Mutating a nanobody against the transcription modulator YdgT

The helical surface of YdgT, a transcription modulator from Pantoea, mixes nonpolar side chains with charged ones. A binder has to cover the former without burying the latter unpaired. Here a nanobody was mutated against it, and each design was compared with the best so far, called the reference.

Target sequence: MTAHDYLLKFRKVNNSDSLEKLFDHLNYSLTNDIEIINMYRAADHRRAELVSGGRLYDLGCVPKTVWRYVV

Starting nanobody: EVQLLESGGGEVQPGGSLRLSCAASGFTFSIAIMSWYRQAPGKQREWVSTIIYVGITAYAESVKGRFTISRDNAKNTLYLQMSSLRAEDTAVYYCAAGEHFAYFDPSDGGGNFEYWGQGTLVTVKP

The predicted pose of the binder on its target:
Amino acid sequence: MTAHDYLLKFRKVNNSDSLEKLFDHLNYSLTNDIEIINMYRAADHRRAELVSGGRLYDLGCVPKTVWRYVV
Amino acid sequence: EVQLLESGGGEVQPGGSLRLSCAASGFTFSIAIMSWYRQAPGKQREWVSTIIYVGITAYAESVKGRFTISRDNAKNTLYLQMSSLRAEDTAVYYCAAGEHFAYFDPSDGGGNFEYWGQGTLVTVKP
């Protein structure tokens, strides 16, 4: 699965608590290194979207100023 | 201030080996995403390899089985062990680091990684 595919999965949840539960599940269940990295890319992107009031950005296009709100 | 300083580049014969190092400072190395990229003359910069803090590594298909990425968190140093070198491996090799996975994209020549080194030249000669 690509980073975009994982982003679509993460976009089905709309709050940080649900996001982190899905991330934790995927992090423990995935065994392929490239898929794990792609999942990490998508999760990080979705964390930024959620702190922006749920605004959607294209993958890799999160404004750099948003990251001050993501730990 | 963040610094990434590559070393270990040079001339090598085909089939030879070379070890690149990247000394890092100014950020928390142990939790960073660390990557090697390379740029051959007249070509776009391309991804070579990535290592993340949980020890997961990934490689471009063109180097898989020949190159090994590693890091030493005690020395804040990233390594690339290159073996079975070929003429096509001739390039300037760059160390890159980022704190956010959202900017890592192996398909676009490094994306928007926050920190880049100056590069070290590797030349594979006949």

All structures and binding outcomes were computed, and none was measured. Numbering runs sequentially along each chain, not by an antibody scheme. The starting nanobody, the first reference, could not be placed reliably on the target.

1. With H100I+D105W, both in CDR3, the predicted association seemed to hold. Ile100 met target Val71, and Trp105 lay against target Ile34 and Ile37. These nonpolar pairings brought no net advantage and were not kept.

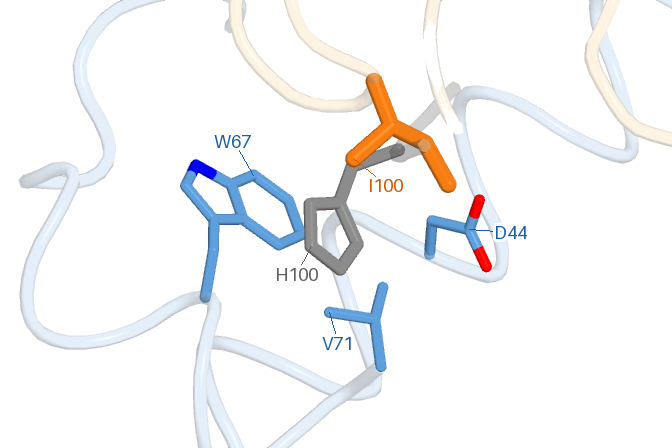
H100I with target Asp44, Trp67 and Val71, the old side chain in gray, the new in orange and target residues in blue. Throughout, dashed lines are the polar contacts of just the one model drawn; the description keeps to bonds found in a majority of the models.

2. Binding-wise, the CDR3 variant Y103F+F104Y was predicted to be unchanged. Moving a hydroxyl from one ring to its neighbor left the binder's placement unresolved.

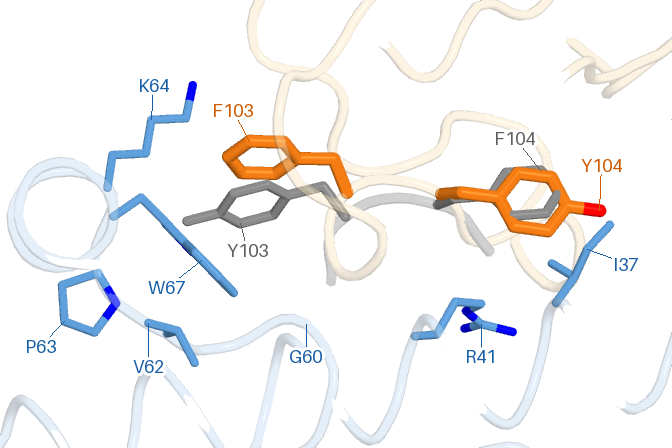
Y103F+F104Y with target Ile37, Arg41, Gly60 and Trp67.

3. Under Y103G+N112P, computed affinity went down. Glycine loosens a backbone and proline restricts it, so either might have disturbed CDR3, but there were no reliable contacts to judge by.

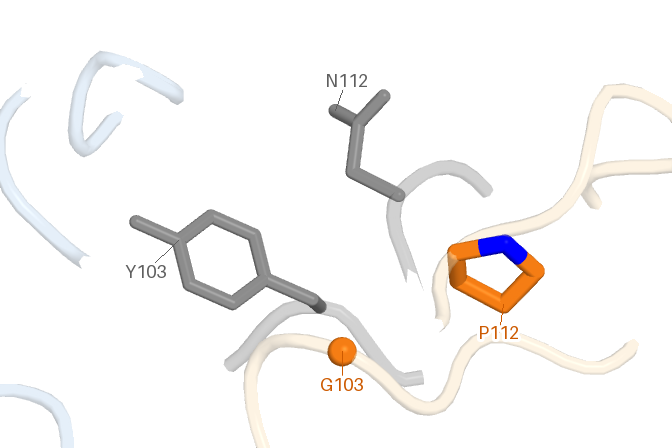
Y103G+N112P, the old binder overlaid on the new pose, with no target residue close enough to draw.

4. With F101P+Y103Q, the modelled association seemed to improve, and this design became the reference. A well-defined pose emerged, with Pro101 against target Tyr40 and Asp44 and Gln103 grazing target Trp67. Proline may have steadied the loop, although neither mutation was tested alone.

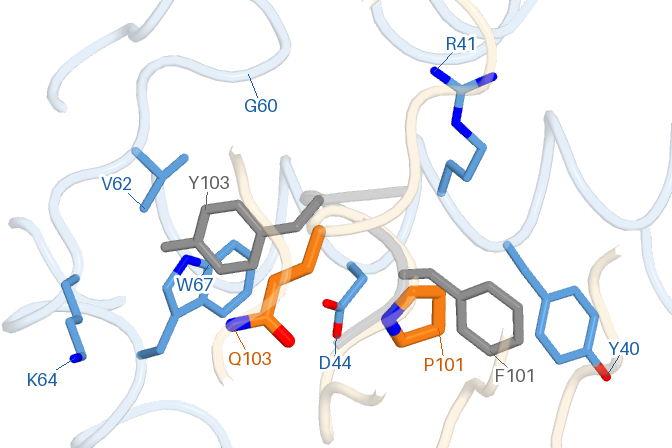
F101P+Y103Q with target Tyr40, Arg41, Asp44 and Trp67.

5. Predicted binding of T57W+H100F was impaired. Thr57 in CDR2 had skimmed target Asp33 and Ile37, while His100 had touched target Trp67 and Val70 and hydrogen-bonded to the Trp67 backbone. The pose became uncertain, perhaps through added bulk at 57 or the loss of that bond.

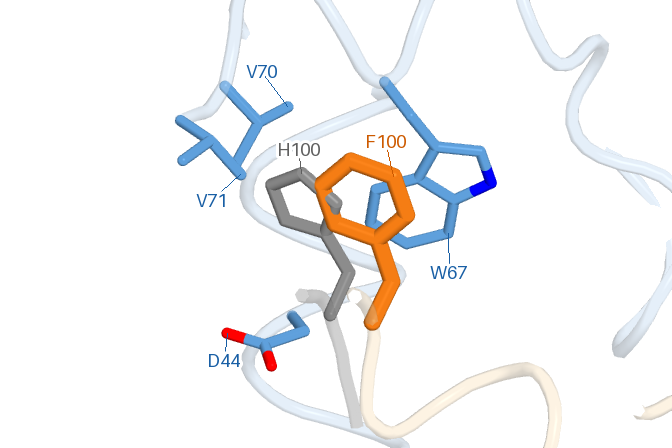
H100F with target Asp44, Trp67, Val70 and Val71.

6. Under Q103L+P106Q, expected affinity held steady. Leu103 leaned on target Trp67 more fully than glutamine had, while Gln106 gave up proline's marginal contact with target Arg41. The reference stayed.

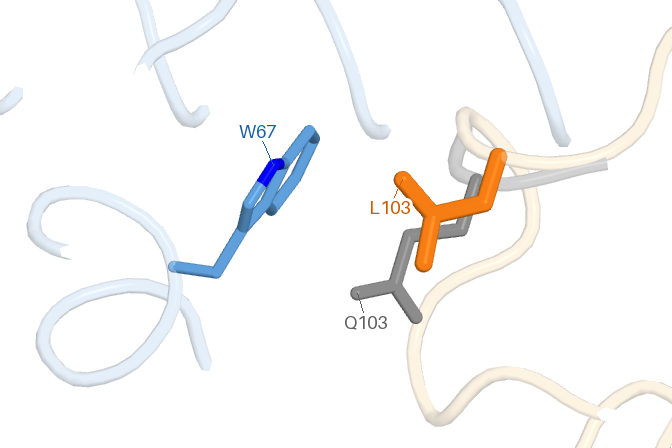
Q103L with target Trp67.

7. With H100F+N112Q, the computed association seemed to hold. Phe100 rested on target Lys64 and Trp67, but the hydrogen bonds from His100 and Asn112 to the target backbone at Trp67 and Gly60 disappeared. The pose shifted: binder Ile31, Ile33 and Trp47 reached target Val71, Arg41 and Ile34, respectively, while binder Tyr53 left target Tyr40 and binder Ile56 left target Asp33 and Ile37. Gains may have offset losses.

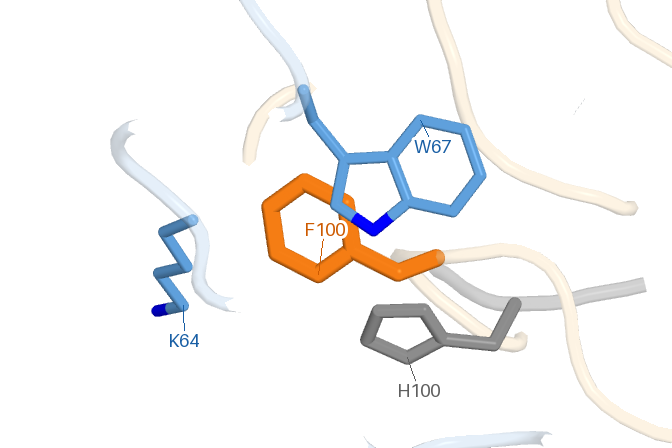
H100F with target Lys64 and Trp67, the old binder overlaid on the new pose.

8. Binding-wise, Q103Y was modelled as unchanged. The restored tyrosine covered target Gly60 and Trp67, and binder Pro101 reached target Arg41. In an apparent trade, His100 lost its hydrogen bond to the target backbone, and binder Ala102 lost both its packing and its backbone hydrogen bond with target Asp44.

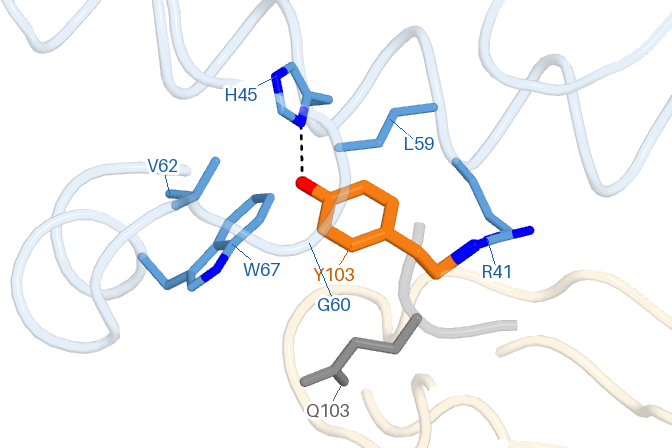
Q103Y with target Arg41, Gly60, Val62 and Trp67, the old binder overlaid on the new pose.

9. Under A58F, predicted affinity went down. Ala58 in CDR2 had just brushed target Ile34 and Ile37, and the variant had no dependable pose. Although phenylalanine suits isoleucines chemically, there was probably too little room for a ring.

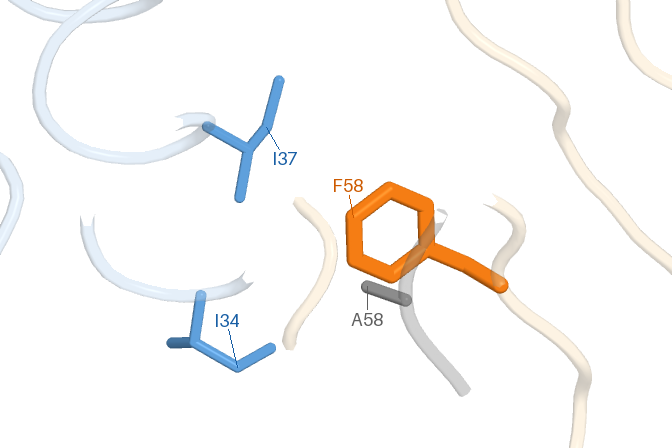
A58F with target Ile34 and Ile37.

10. With Y53F+P101Q, the modelled association seemed to hold. Phe53 stayed on target Tyr40, suggesting that the hydroxyl was dispensable. Gln101 kept proline's contacts and added a backbone hydrogen bond to target Asp44, which proline, lacking an amide hydrogen, cannot donate. However, binder Ala102 lost its own bond to that carboxylate.

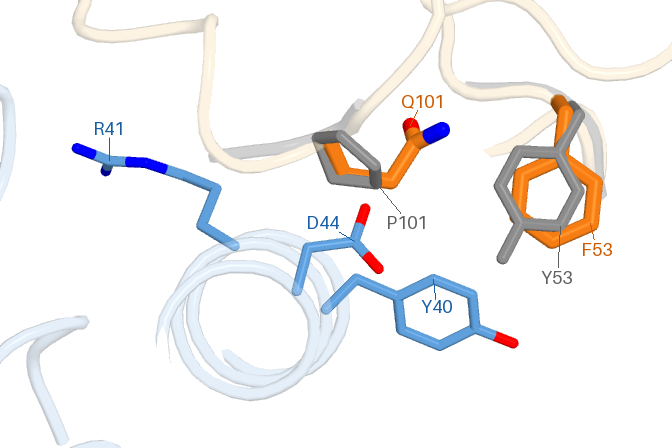
Y53F+P101Q with target Tyr40, Arg41 and Asp44.

11. Computed binding of D105S+N112P was impaired. Asp105 had formed a salt bridge with target Arg41, and Asn112 a hydrogen bond to the backbone of target Gly60. With the charge and the side-chain amide both removed, the binder could no longer be placed reliably. Either mutation could have been responsible.

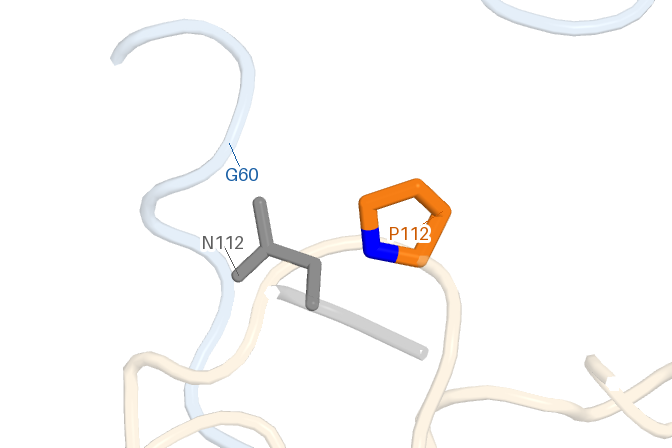
N112P with target Gly60, the variant overlaid on the earlier design's pose.

12. Under I52Y, expected affinity fell. Ile52 in CDR2 had nestled against target Ile37 and Tyr40, and with tyrosine the pose became doubtful. The longer, flatter side chain probably did not fit that spot.

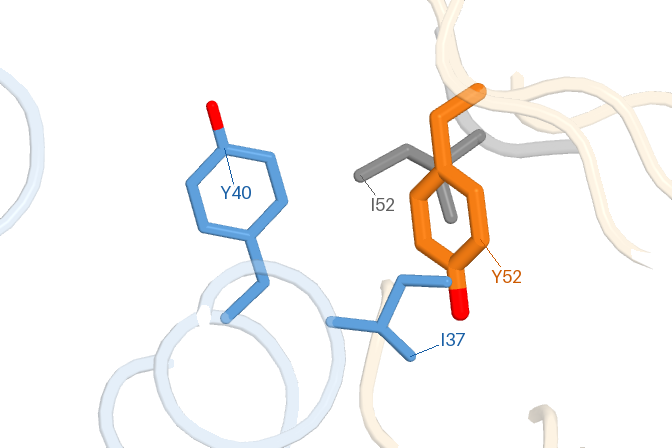
I52Y with target Ile37 and Tyr40.

13. With V54I+I56L, the predicted association seemed to hold. Ile54 still touched target Tyr40, and Leu56 still covered target Asp33, Ile36 and Ile37, although binder His100 lost its hydrogen bond. This part of CDR2 apparently tolerated similar aliphatic side chains.

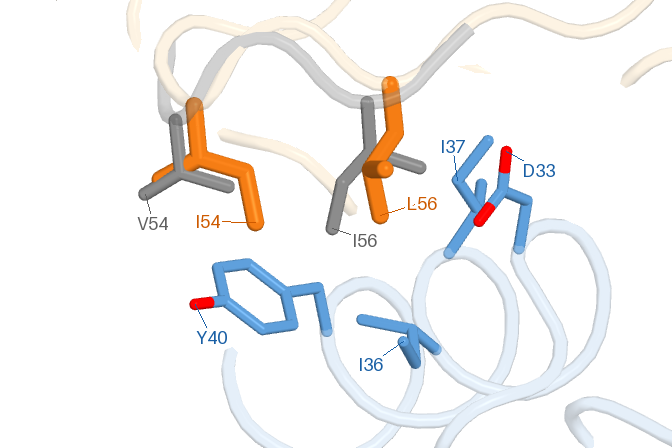
V54I+I56L with target Asp33, Ile36, Ile37 and Tyr40.

14. Binding-wise, G98S was predicted to be improved, and it joined the reference. Neither residue at this CDR3 position made lasting contact with the target, and binder His100 lost its hydrogen bond to target Trp67 and its contact with target Val70. The contacts did not explain the gain, though replacing glycine may have stiffened the loop.

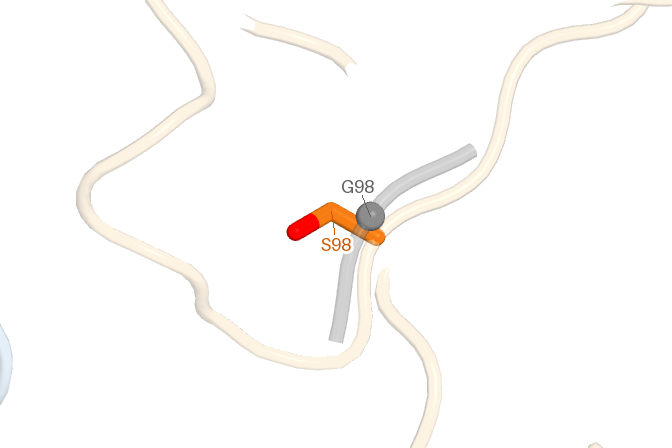
G98S, with no target residue close enough to draw.

15. Under Q103Y+F113M, computed affinity went up, and both mutations were carried forward. Gln103 had rested only on target Trp67. Tyr103 lay against target Gly60, Lys64 and Trp67 and hydrogen-bonded to target Trp67 and the Val62 backbone, a setting suited to a ring with a polar tip. Position 113 had no lasting target contact before or after, and binder Pro101 left target Tyr40. Since Q103Y alone had been neutral in design 8, the gain may have depended on Ser98, Met113 or both.

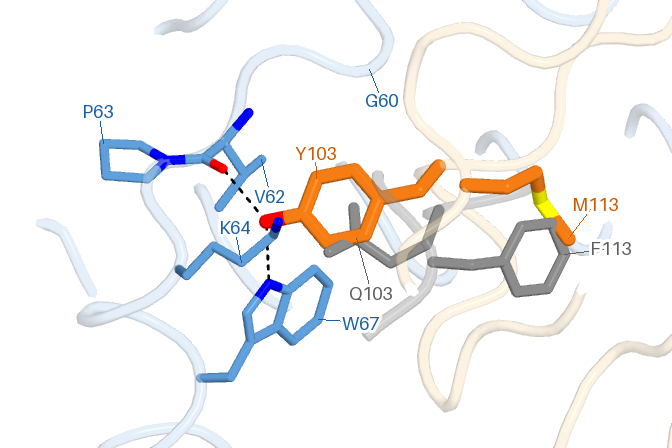
Q103Y+F113M with target Gly60, Val62, Pro63, Lys64 and Trp67.

16. With P101F, the modelled association seemed to deteriorate. Phe101 kept proline's contact with target Asp44, added a backbone hydrogen bond to it and reached target Tyr40. Yet binder Ile52 parted from target Ile37, and binder Val54 from target Tyr40, suggesting that the ring was accommodated at the expense of CDR2.

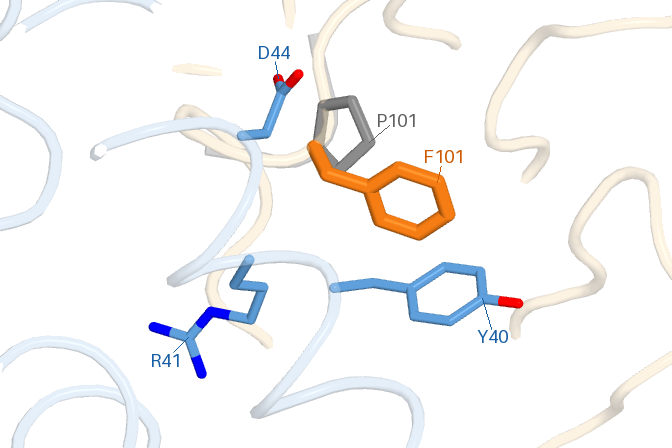
P101F with target Tyr40, Arg41 and Asp44.

17. Predicted binding of Y53I+P101F was severely impaired. The gains and losses of design 16 recurred, binder Asp105 added packing against target Arg41, and Ile53 lost tyrosine's contact with target Tyr40. The comparison suggested that isoleucine carried an extra cost, at least alongside Phe101.

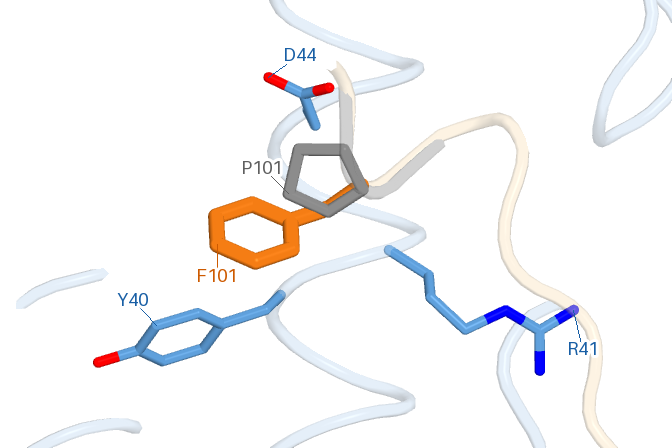
P101F in the double mutant, with target Tyr40, Arg41 and Asp44.

18. Under Y53S, expected affinity went up, giving a new reference. Ser53 also gave up target Tyr40, so that loss alone was unlikely to explain design 17. The contacts offered no reason for the gain; a small polar residue may simply have suited the loop better.

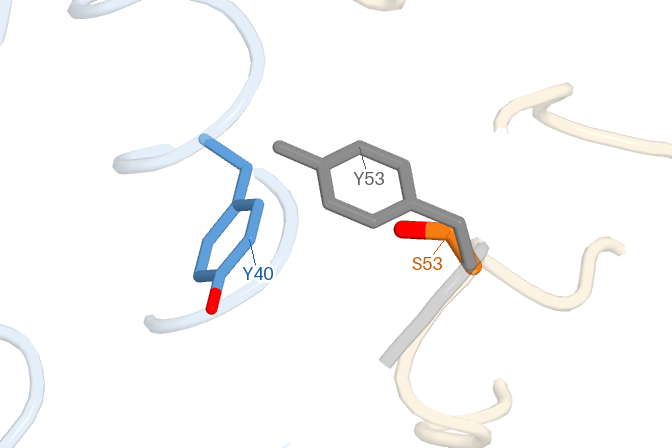
Y53S with target Tyr40.

19. With Y103W, the computed association seemed to deteriorate sharply. Trp103 retained target Lys64 and Trp67 but lost both of tyrosine's hydrogen bonds and its packing against target Gly60 and Val62. Binder Asn112 also lost its bond to target Gly60. The larger ring, lacking a hydroxyl, probably fitted this target loop poorly.

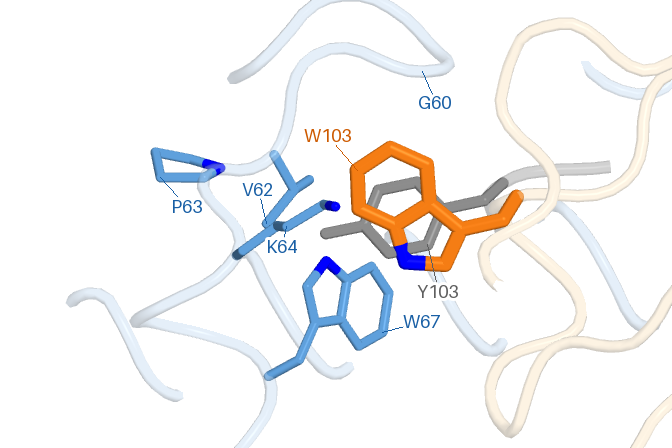
Y103W with target Gly60, Val62, Pro63, Lys64 and Trp67.

The best overall was design 18, which carried Y53S+G98S+F101P+F113M, with position 103 back at its original tyrosine. It had a confidently modelled interface and was predicted to bind far better than the start.

Final nanobody: EVQLLESGGGEVQPGGSLRLSCAASGFTFSIAIMSWYRQAPGKQREWVSTIISVGITAYAESVKGRFTISRDNAKNTLYLQMSSLRAEDTAVYYCAASEHPAYFDPSDGGGNMEYWGQGTLVTVKP

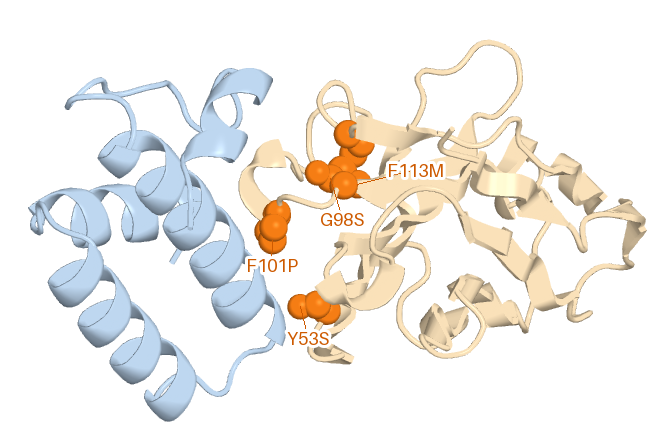
The whole final complex, target in pale blue and binder in pale orange, with side chains that differ from the start as orange spheres.

The predictions favored an interface carried by two loops. In CDR2, aliphatic Ile52 and Ile56 covered the target helix from Asp33 to Tyr40, with leucine tolerated at 56. In CDR3, His100 rested on target Trp67, compact Pro101 on target Asp44, and Phe104 on target Ile37 and Arg41. The target's charges found partners: Asp44 in the backbone of binder Ala102, and Arg41 in acidic Asp105 and the Phe104 backbone. Binder Tyr103 supplied a ring and hydrogen bonds to the target stretch from Gly60 to Trp67, where Asn112 added another bond. Serines at 53 and 98 were favored without lasting target contact, while Met113 was never tested alone.

The predictions disfavored large aromatics at binder positions 52, 58 and 101, tryptophan at 103, isoleucine at 53 alongside Phe101, and the paired mutations T57W+H100F, Y103G+N112P and D105S+N112P.